# Mutating a nanobody against a Lentilactobacillus DUF2642 protein

The target is a DUF2642 domain-containing protein from Lentilactobacillus.

Target sequence: MTMLTIATKEISNELMNAYKNKKLVRIQTGDGTLTGSVAAVNDDQAFIERPAKGVTVVKLGSIDHVQVLN

Starting nanobody, numbered sequentially along the chain: QVQLVESGGGLVQPGGSLRLSCAASGFSLSSERVYFLGWFRQAPGQGLEAVAAIYTGGGTIYYADSVKGRFTISRDNSKNTLYLQMNSLRAEDTAVYYCAAALSEYSPVSAPTPYWGQGTLVTVSS

Co-folded model of the target and the binder:
């Protein structure tokens, strides 16, 4: 049974797709939510650019849900 | 291979100044691939906080509200080095400071890749 690694790969793919389609994302973590555009992604982290707040670094493993916004 | 190495941290009194350096290798800071260059910090028991960043083309610069007017980000392309000038330092600025870069891929549909330095410690204390 494949568990956390599959979940983070799916999150990474969603973020990459949002980047590709130039969509904003809303990211839910245990510490709350943040909304912004995908500035960078690797296998471990996403960089989320927020207007007037700069770049926030989020660990993929800490993400509960990604909502792509239109 | 991409590498970022920070230096210039140390112990300084409140009200003092330090200049941090981030020497880059494996890419040019002036490259069109550079999406952003930035400084982040992490105080004990806290998450990472973005301090200052330069976005592609050098046209947009961000500062955290807590450092505006006190810190200045800059780069020297001839030395391939990013700087953070920190003035009017406060105890709350105590943290490990990290240099980071996001480099664009050649494919326009691939998100940029982040790279990190090892960090340099800044302690602001009497």
């Amino acid at each position: 049974m494949t568990m956390l690694t599959i979940a983070t790969k799916e999150i990474s793919n969603e973020l990459m797709n949002a980047y590709k389609n130039k969509k904003l994302v809303r990211i839910q973590t245990g510490d709350g939510t943040l909304t912004g555009s995908v500035a960078a992604v690797n296998d471990d982290q996403a960089f989320i650019e927020r207007p007037a707040k700069g770049v926030t670094v989020v660990k993929l493993g800490s993400i509960d849900h990604v909502q792509v916004l239109n | 291979q991409v590498q970022l190495v920070e230096s210039g941290g140390g112990l300084v009194q409140p009200g003092g100044s330090l200049r941090l350096s981030c020497a880059a290798s494996g890419f040019s800071l002036s490259s069109e691939r550079v999406y952003f260059l930035g400084w982040f910090r992490q105080a004990p028991g806290q998450g990472l906080e973005a301090v200052a960043a330069i976005y592609t083309g050098g046209g947009t610069i961000y500062y955290a509200d807590s450092v505006k007017g006190r810190f200045t980000i800059s780069r020297d392309n001839s030395k391939n080095t990013l700087y953070l000038q920190m003035n009017s330092l406060r105890a709350e600025d105590t943290a490990v400071y990290y240099c980071a870069a996001a480099l664009s891929e050649y494919s326009p549909v691939s998100a940029p890749t982040p790279y990190w330095g090892q960090g340099t410690l800044v302690t602001v204390s009497s």

All structures and effects here come from comparing computed predictions, not from measurement.

## Round 1: Y55M and P114I

The binder's Tyr55, in CDR2, rests against target Glu49 and Val55, while its Pro114, in CDR3, covers target Ala40, Val41, Asn42 and Phe47. Swapping in Y55M and P114I is predicted to leave a far weaker binder, and the starting design remains the baseline. No reliable complex emerges, and the loss of either ring could be responsible.

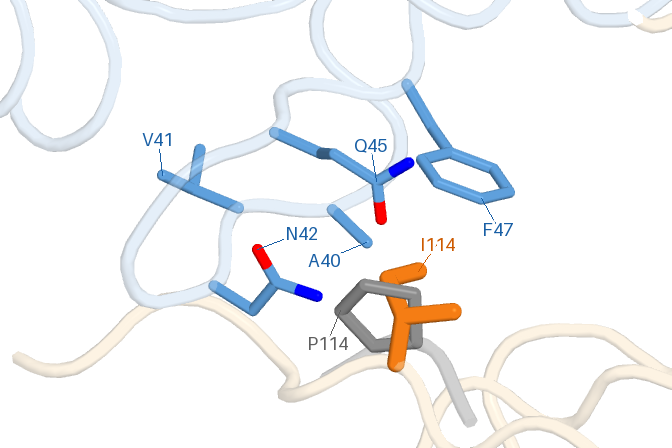
P114I beside target Ala40, Val41 and Phe47, with the old side chain gray, the new one orange and target residues blue. Throughout, dashed lines are the polar contacts of just the one model drawn; the discussion ignores those that don't recur across predictions.

## Round 2: A111T and T113F

In CDR3, Ala111 meets the target's helical Met16 and Tyr19, and Thr113 grazes target Ala40 and Val41. With A111T and T113F applied, predicted binding is greatly reduced. The variant cannot be placed with confidence. A hydroxyl against a largely nonpolar surface may be costly, as may the bulky phenyl ring.

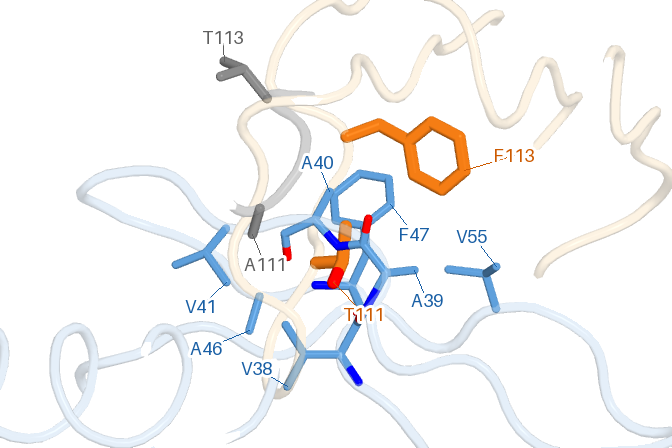
A111T and T113F overlaid on the baseline pose, near target Ala40, Val41 and Phe47.

## Round 3: F36I and A111F

Phe36 of CDR1 lies against target Phe47 and Val55, and binder Ala111 against target Met16 and Tyr19. The predicted effect of F36I with A111F is weaker binding. The binding geometry becomes uncertain. Phenylalanine may crowd the target helix, though the two effects cannot be separated.

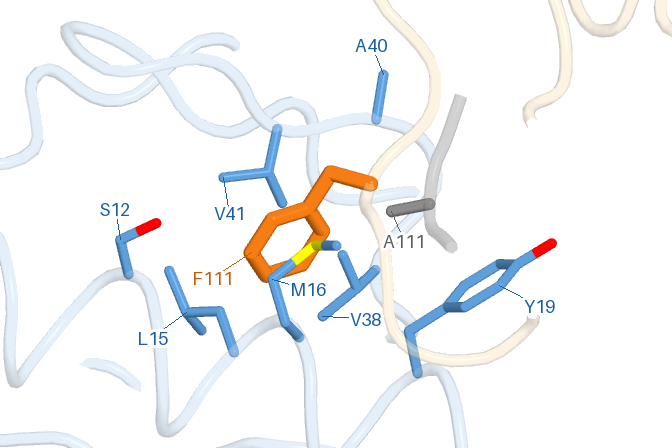
A111F overlaid on the baseline pose, near target Met16 and Tyr19.

## Round 4: P108L and A111Y

Pro108 of CDR3 only brushes target Tyr19, which binder Ala111 contacts more fully. Carrying P108L and A111Y, the binder is predicted to be severely impaired. It finds no dependable position, perhaps again because an aromatic ring is too large at 111.

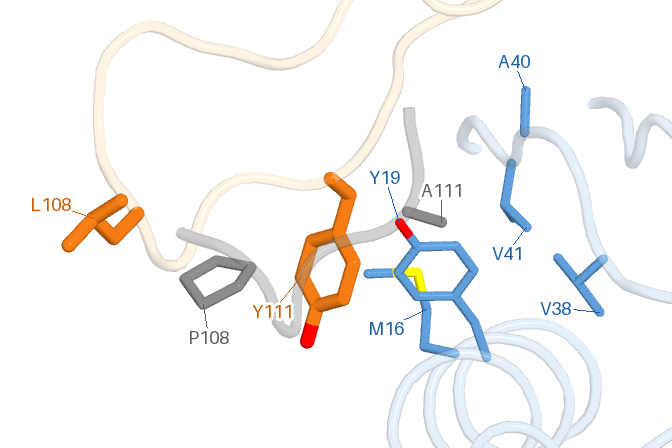
A111Y and P108L superimposed on the baseline pose, beside target Met16 and Tyr19.

## Round 5: S110D and P112S

In CDR3, Ser110 skims target Met16 and Tyr19. Nearby Pro112 nestles among target Tyr19, Ala39 and Ala40 and forms a backbone-to-backbone hydrogen bond with target Val41. Against the baseline, the S110D and P112S variant ranks far lower for predicted binding. Its contacts are unresolved, but serine plausibly gives up proline's rigidity and nonpolar surface, and the added charge may also matter.

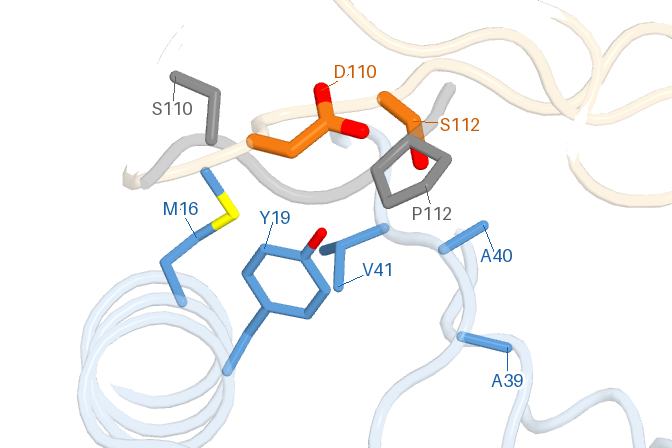
P112S and S110D laid onto the baseline pose, near target Tyr19, Ala40 and Val41.

## Round 6: P108Y and P112L

Both CDR3 prolines reach target Tyr19, Pro108 marginally and Pro112 closely. Introducing P108Y and P112L is expected to make a much weaker binder. No trustworthy arrangement is found. Proline restricts backbone rotation, so removing two may loosen the loop.

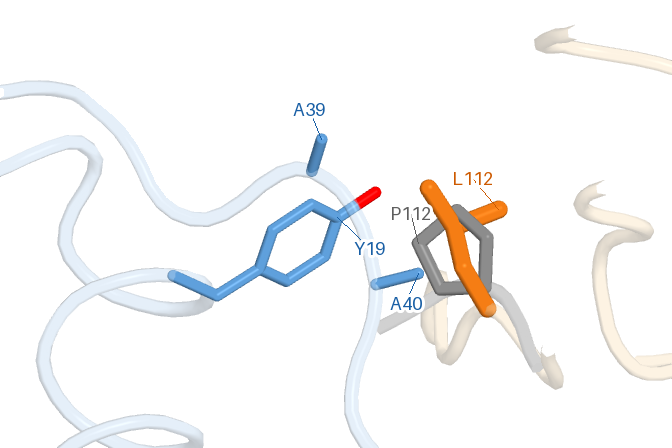
P112L overlaid on the baseline pose, with target Tyr19, Ala39 and Ala40.

## Round 7: Y35H and F36I

In CDR1, Tyr35 contacts target Ala39 and hydrogen-bonds to target Glu49, while Phe36 leans on target Phe47 and Val55. With Y35H and F36I applied, modelled binding is greatly enhanced, and this variant becomes the baseline.

His35 now only grazes target Tyr19, and Ile36 lightly touches target Ala39, Phe47 and Val55. Elsewhere, binder Trp116 gains packing against target Gln45, and binder Val109 eases away from target Lys20. These contacts do not readily explain so large a gain. Smaller CDR1 side chains may let the rest of the binder seat better, but neither mutation can be credited alone.

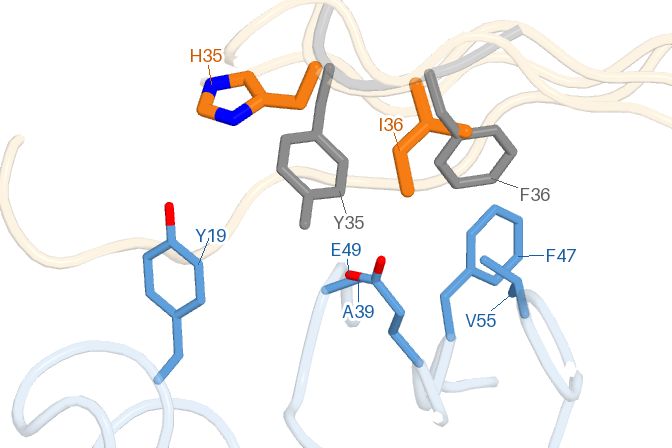
F36I and Y35H with target Tyr19, Ala39, Phe47, Glu49 and Val55.

## Round 8: A111L and P112Y

In the new baseline, binder Ala111 and Pro112 share target Tyr19, and the proline also engages target Ala40 and Val41. The expected effect of A111L with P112Y is much weaker binding. The complex is poorly defined, possibly because two enlarged side chains keep the loop from reaching the target strand.

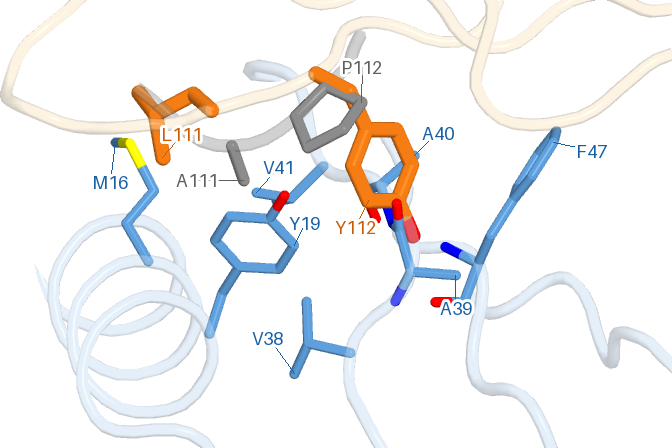
P112Y and A111L superimposed on the baseline pose, near target Tyr19, Ala40 and Val41.

## Round 9: L103I and A111V

Leu103 of CDR3 has no persistent target contact, whereas binder Ala111 sits against target Tyr19. Carrying L103I and A111V, the binder is greatly impaired in predicted binding. No reliable contacts are available to explain this. Both new residues branch next to the backbone, and even one away from the interface could reshape the loop.

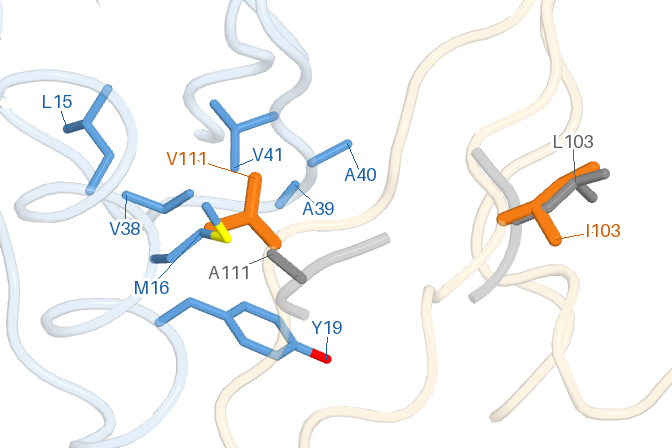
A111V and L103I laid onto the baseline pose, with target Met16, Tyr19 and Val41.

## Round 10: P112Y and T113I

Binder Pro112 hydrogen-bonds to the backbone of target Val41, and binder Thr113 skims target Ala40, Val41 and Asn42. Compared with the baseline, the P112Y and T113I variant ranks far lower for computed binding. Its placement is uncertain. Tyrosine may be too bulky where the two backbones meet.

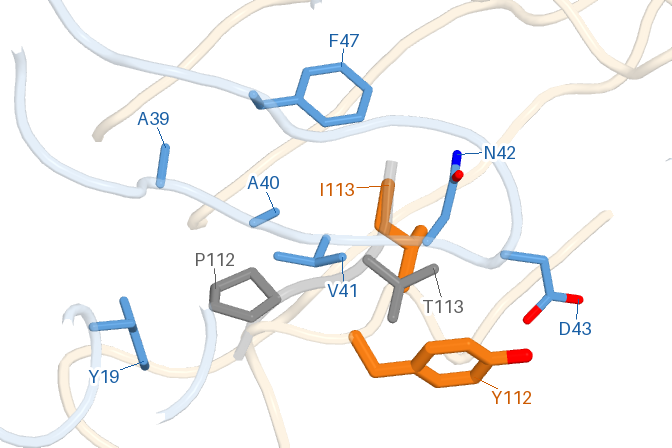
P112Y and T113I beside target Tyr19, Ala40, Val41 and Asn42.

## Round 11: P112W and P114V

Binder Pro112 and Pro114 both contact target Ala40 and Val41, with the first extending to target Tyr19 and the second to target Asn42 and Phe47. Swapping in P112W and P114V is predicted to weaken the binder greatly. No convincing complex forms, which suggests that one or both compact rings help the loop fit the strand.

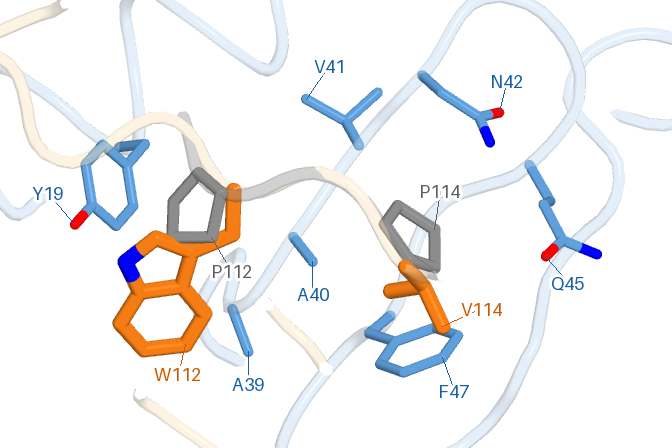
P114V and P112W overlaid on the baseline pose, near target Tyr19, Val41 and Phe47.

## Round 12: V109D and A111V

In CDR3, Val109 makes only glancing contact with target Lys20, and Ala111 rests on target Tyr19. With V109D and A111V applied, predicted binding is greatly enhanced, and both mutations join the baseline.

Val111 now spans target Met16, Tyr19 and Lys20, so a modestly larger nonpolar group may fill the space against the helix. Asp109 merely brushes target Tyr19, and no salt bridge to target Lys20 appears. A111V also featured in the large loss of round 9, so its partner matters: L103I may harm, V109D may help, or both.

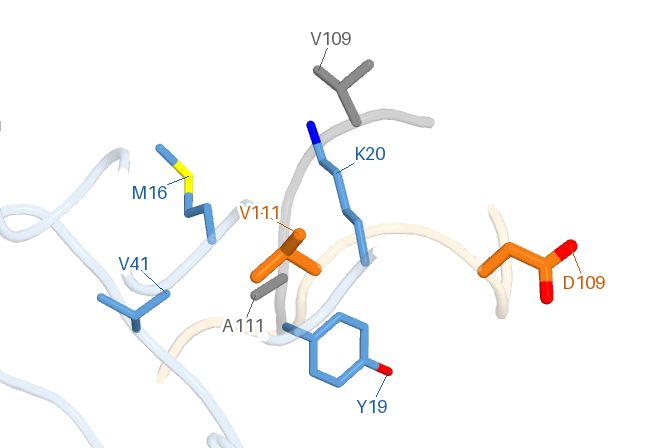
A111V and V109D with target Met16, Tyr19, Lys20 and Val41.

## Round 13: I36A and Y62L

Binder Ile36 lightly touches target Ala39, Phe47 and Val55. Tyr62 of CDR2 lies over target Lys53 and Gly54 and hydrogen-bonds to the lysine's backbone. The computed effect of I36A with Y62L is far weaker binding, without a dependable bound position. Leucine offers neither a flat ring nor a hydroxyl, a plausible cause, although alanine at 36 may also leave a gap.

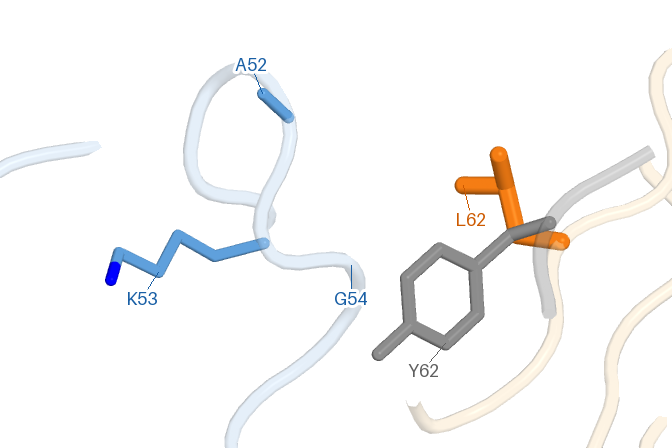
Y62L beside target Ala52, Lys53 and Gly54.

## Round 14: Y55W and T113S

Binder Tyr55 contacts target Glu49 and Val55, and binder Thr113 now rests against target Asn42. Carrying Y55W and T113S, the binder is about unchanged in predicted binding, so the baseline stays.

Trp55 keeps both contacts, adds target Gly54 and hydrogen-bonds to target Glu49. Ser113 trades its packing for a hydrogen bond to the backbone of target Val41, while binder Tyr62 loses its bond to target Lys53. The gains and losses may roughly cancel.

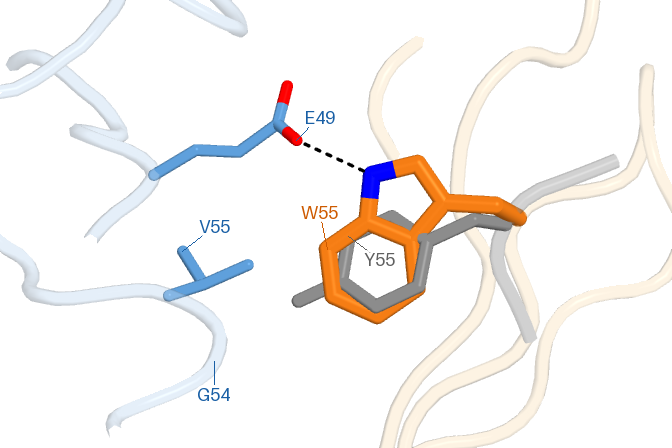
Y55W beside target Glu49, Gly54 and Val55.

## Round 15: A102F and P112I

In CDR3, Ala102 abuts target Phe47, and Pro112 still engages target Tyr19, Ala40 and Val41. Set against the baseline, the A102F and P112I variant ranks far lower for predicted binding. It cannot be positioned reliably. Both sites already lie close to the target and may have no room for these larger groups.

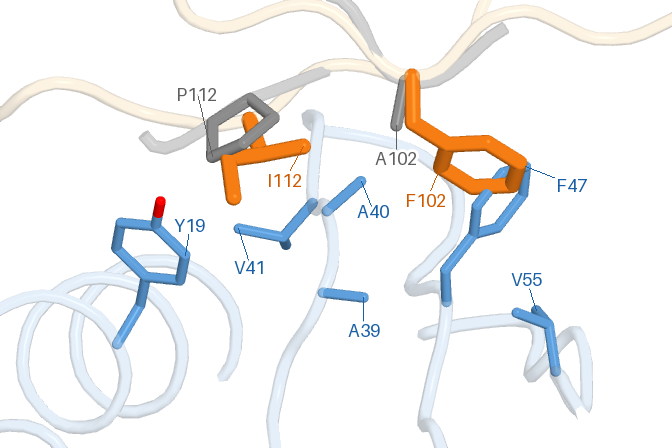
P112I and A102F superimposed on the baseline pose, near target Tyr19, Ala40 and Phe47.

## Round 16: Y55I and A100T

Binder Tyr55 covers target Glu49 and Val55, while Ala100 of CDR3 just reaches target Phe47. Introducing Y55I and A100T is expected to leave a weaker binder.

Ile55 retains only target Glu49, and Thr100 presses against target Phe47. Binder Ile36 and Val111 gain packing with target Val55 and Val41 respectively, but binder Thr113 loses its packing with target Asn42. The additions apparently fail to offset the losses, among them the broad aromatic face at 55.

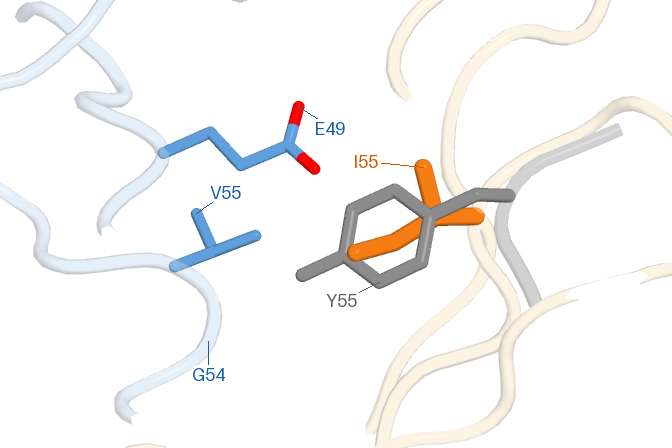
Y55I with target Glu49, Gly54 and Val55.

## Round 17: Y55L and P112A

Binder Tyr55 meets target Glu49 and Val55, and binder Pro112 meets target Tyr19, Ala40 and Val41. With Y55L and P112A applied, modelled binding is reduced.

Leu55 scarcely reaches the tyrosine's partners, whereas Ala112 preserves the proline's contacts, including the backbone hydrogen bond. Binder Ala100 gains packing with target Phe47, and binder Ser110 gains a backbone hydrogen bond to target Tyr19, but binder Tyr62 loses its bond to target Lys53. Looser CDR2 contact is a likely cause, though a more flexible CDR3 could contribute.

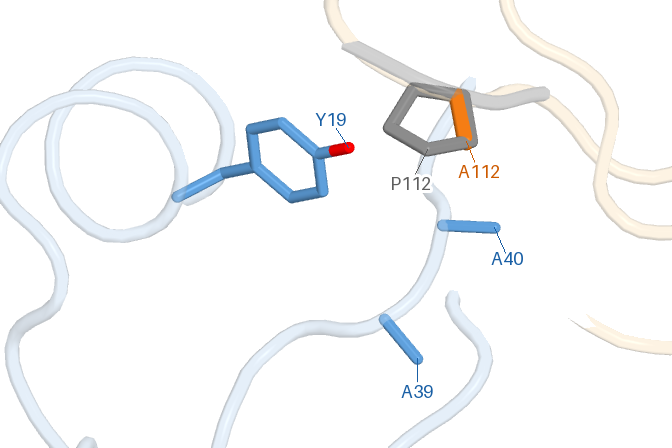
P112A beside target Tyr19, Ala39 and Ala40.

## Round 18: A101W and S110W

Ala101 and Ser110 of CDR3 graze target Phe47 and Tyr19 respectively. The predicted effect of A101W with S110W is much weaker binding.

Trp101 makes no lasting target contact, and Trp110 still only grazes the tyrosine. Binder His35, Tyr55 and Val111 gain contacts, but binder Ala102, Thr113 and Pro114 lose packing with target Phe47, Asn42 and Gln45 respectively. The large rings seem to displace the loop while adding little contact themselves.

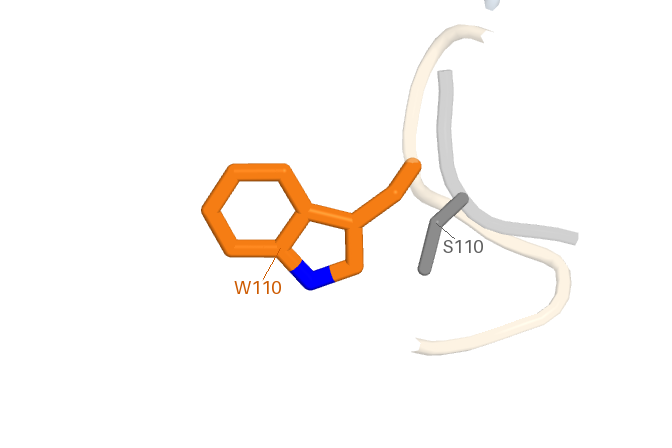
S110W, with no target residue near enough to be drawn.

## The resulting design and the target's preferences

The best design overall is that of round 12. It carries Y35H, F36I, V109D and A111V and ranks far above the start in predicted binding, with a confidently modelled interface.

Final sequence: QVQLVESGGGLVQPGGSLRLSCAASGFSLSSERVHILGWFRQAPGQGLEAVAAIYTGGGTIYYADSVKGRFTISRDNSKNTLYLQMNSLRAEDTAVYYCAAALSEYSPDSVPTPYWGQGTLVTVSS

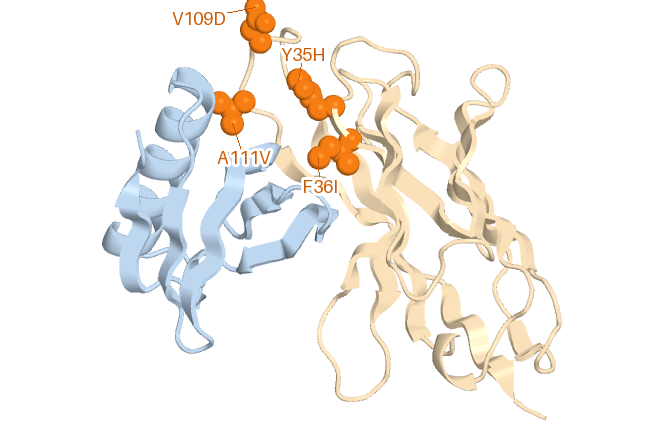
The whole final complex, with the target pale blue, the binder pale orange and the side chains from Y35H, F36I, V109D and A111V as orange spheres.

The predictions favor a compact CDR3 fitted against the target's helix and adjacent strands. Binder Val111 covers target Met16, Tyr19 and Lys20, and is favored in company with binder Asp109. Binder Pro112 pairs its backbone with target Val41, while binder Thr113 and Pro114 extend the contact to target Asn42 and Phe47. A small Ala102 in the binder meets that same phenylalanine.

In CDR2, the predictions favor aromatic side chains that can hydrogen-bond: tyrosine or possibly tryptophan at 55, facing target Glu49 and Val55, and tyrosine at 62, facing target Lys53 and Gly54. Framework Phe40, Leu48 and Trp116, never varied here, supply hydrophobic contact around target Val57. In CDR1, histidine and isoleucine together are preferred at 35 and 36 to the larger starting pair.

The changes to avoid are aromatic bulk at binder positions 110 to 113, replacement of binder Pro112 or Pro114, and aliphatic residues in place of the two CDR2 tyrosines. Because every mutation comes paired with another, these are predicted trends rather than isolated effects.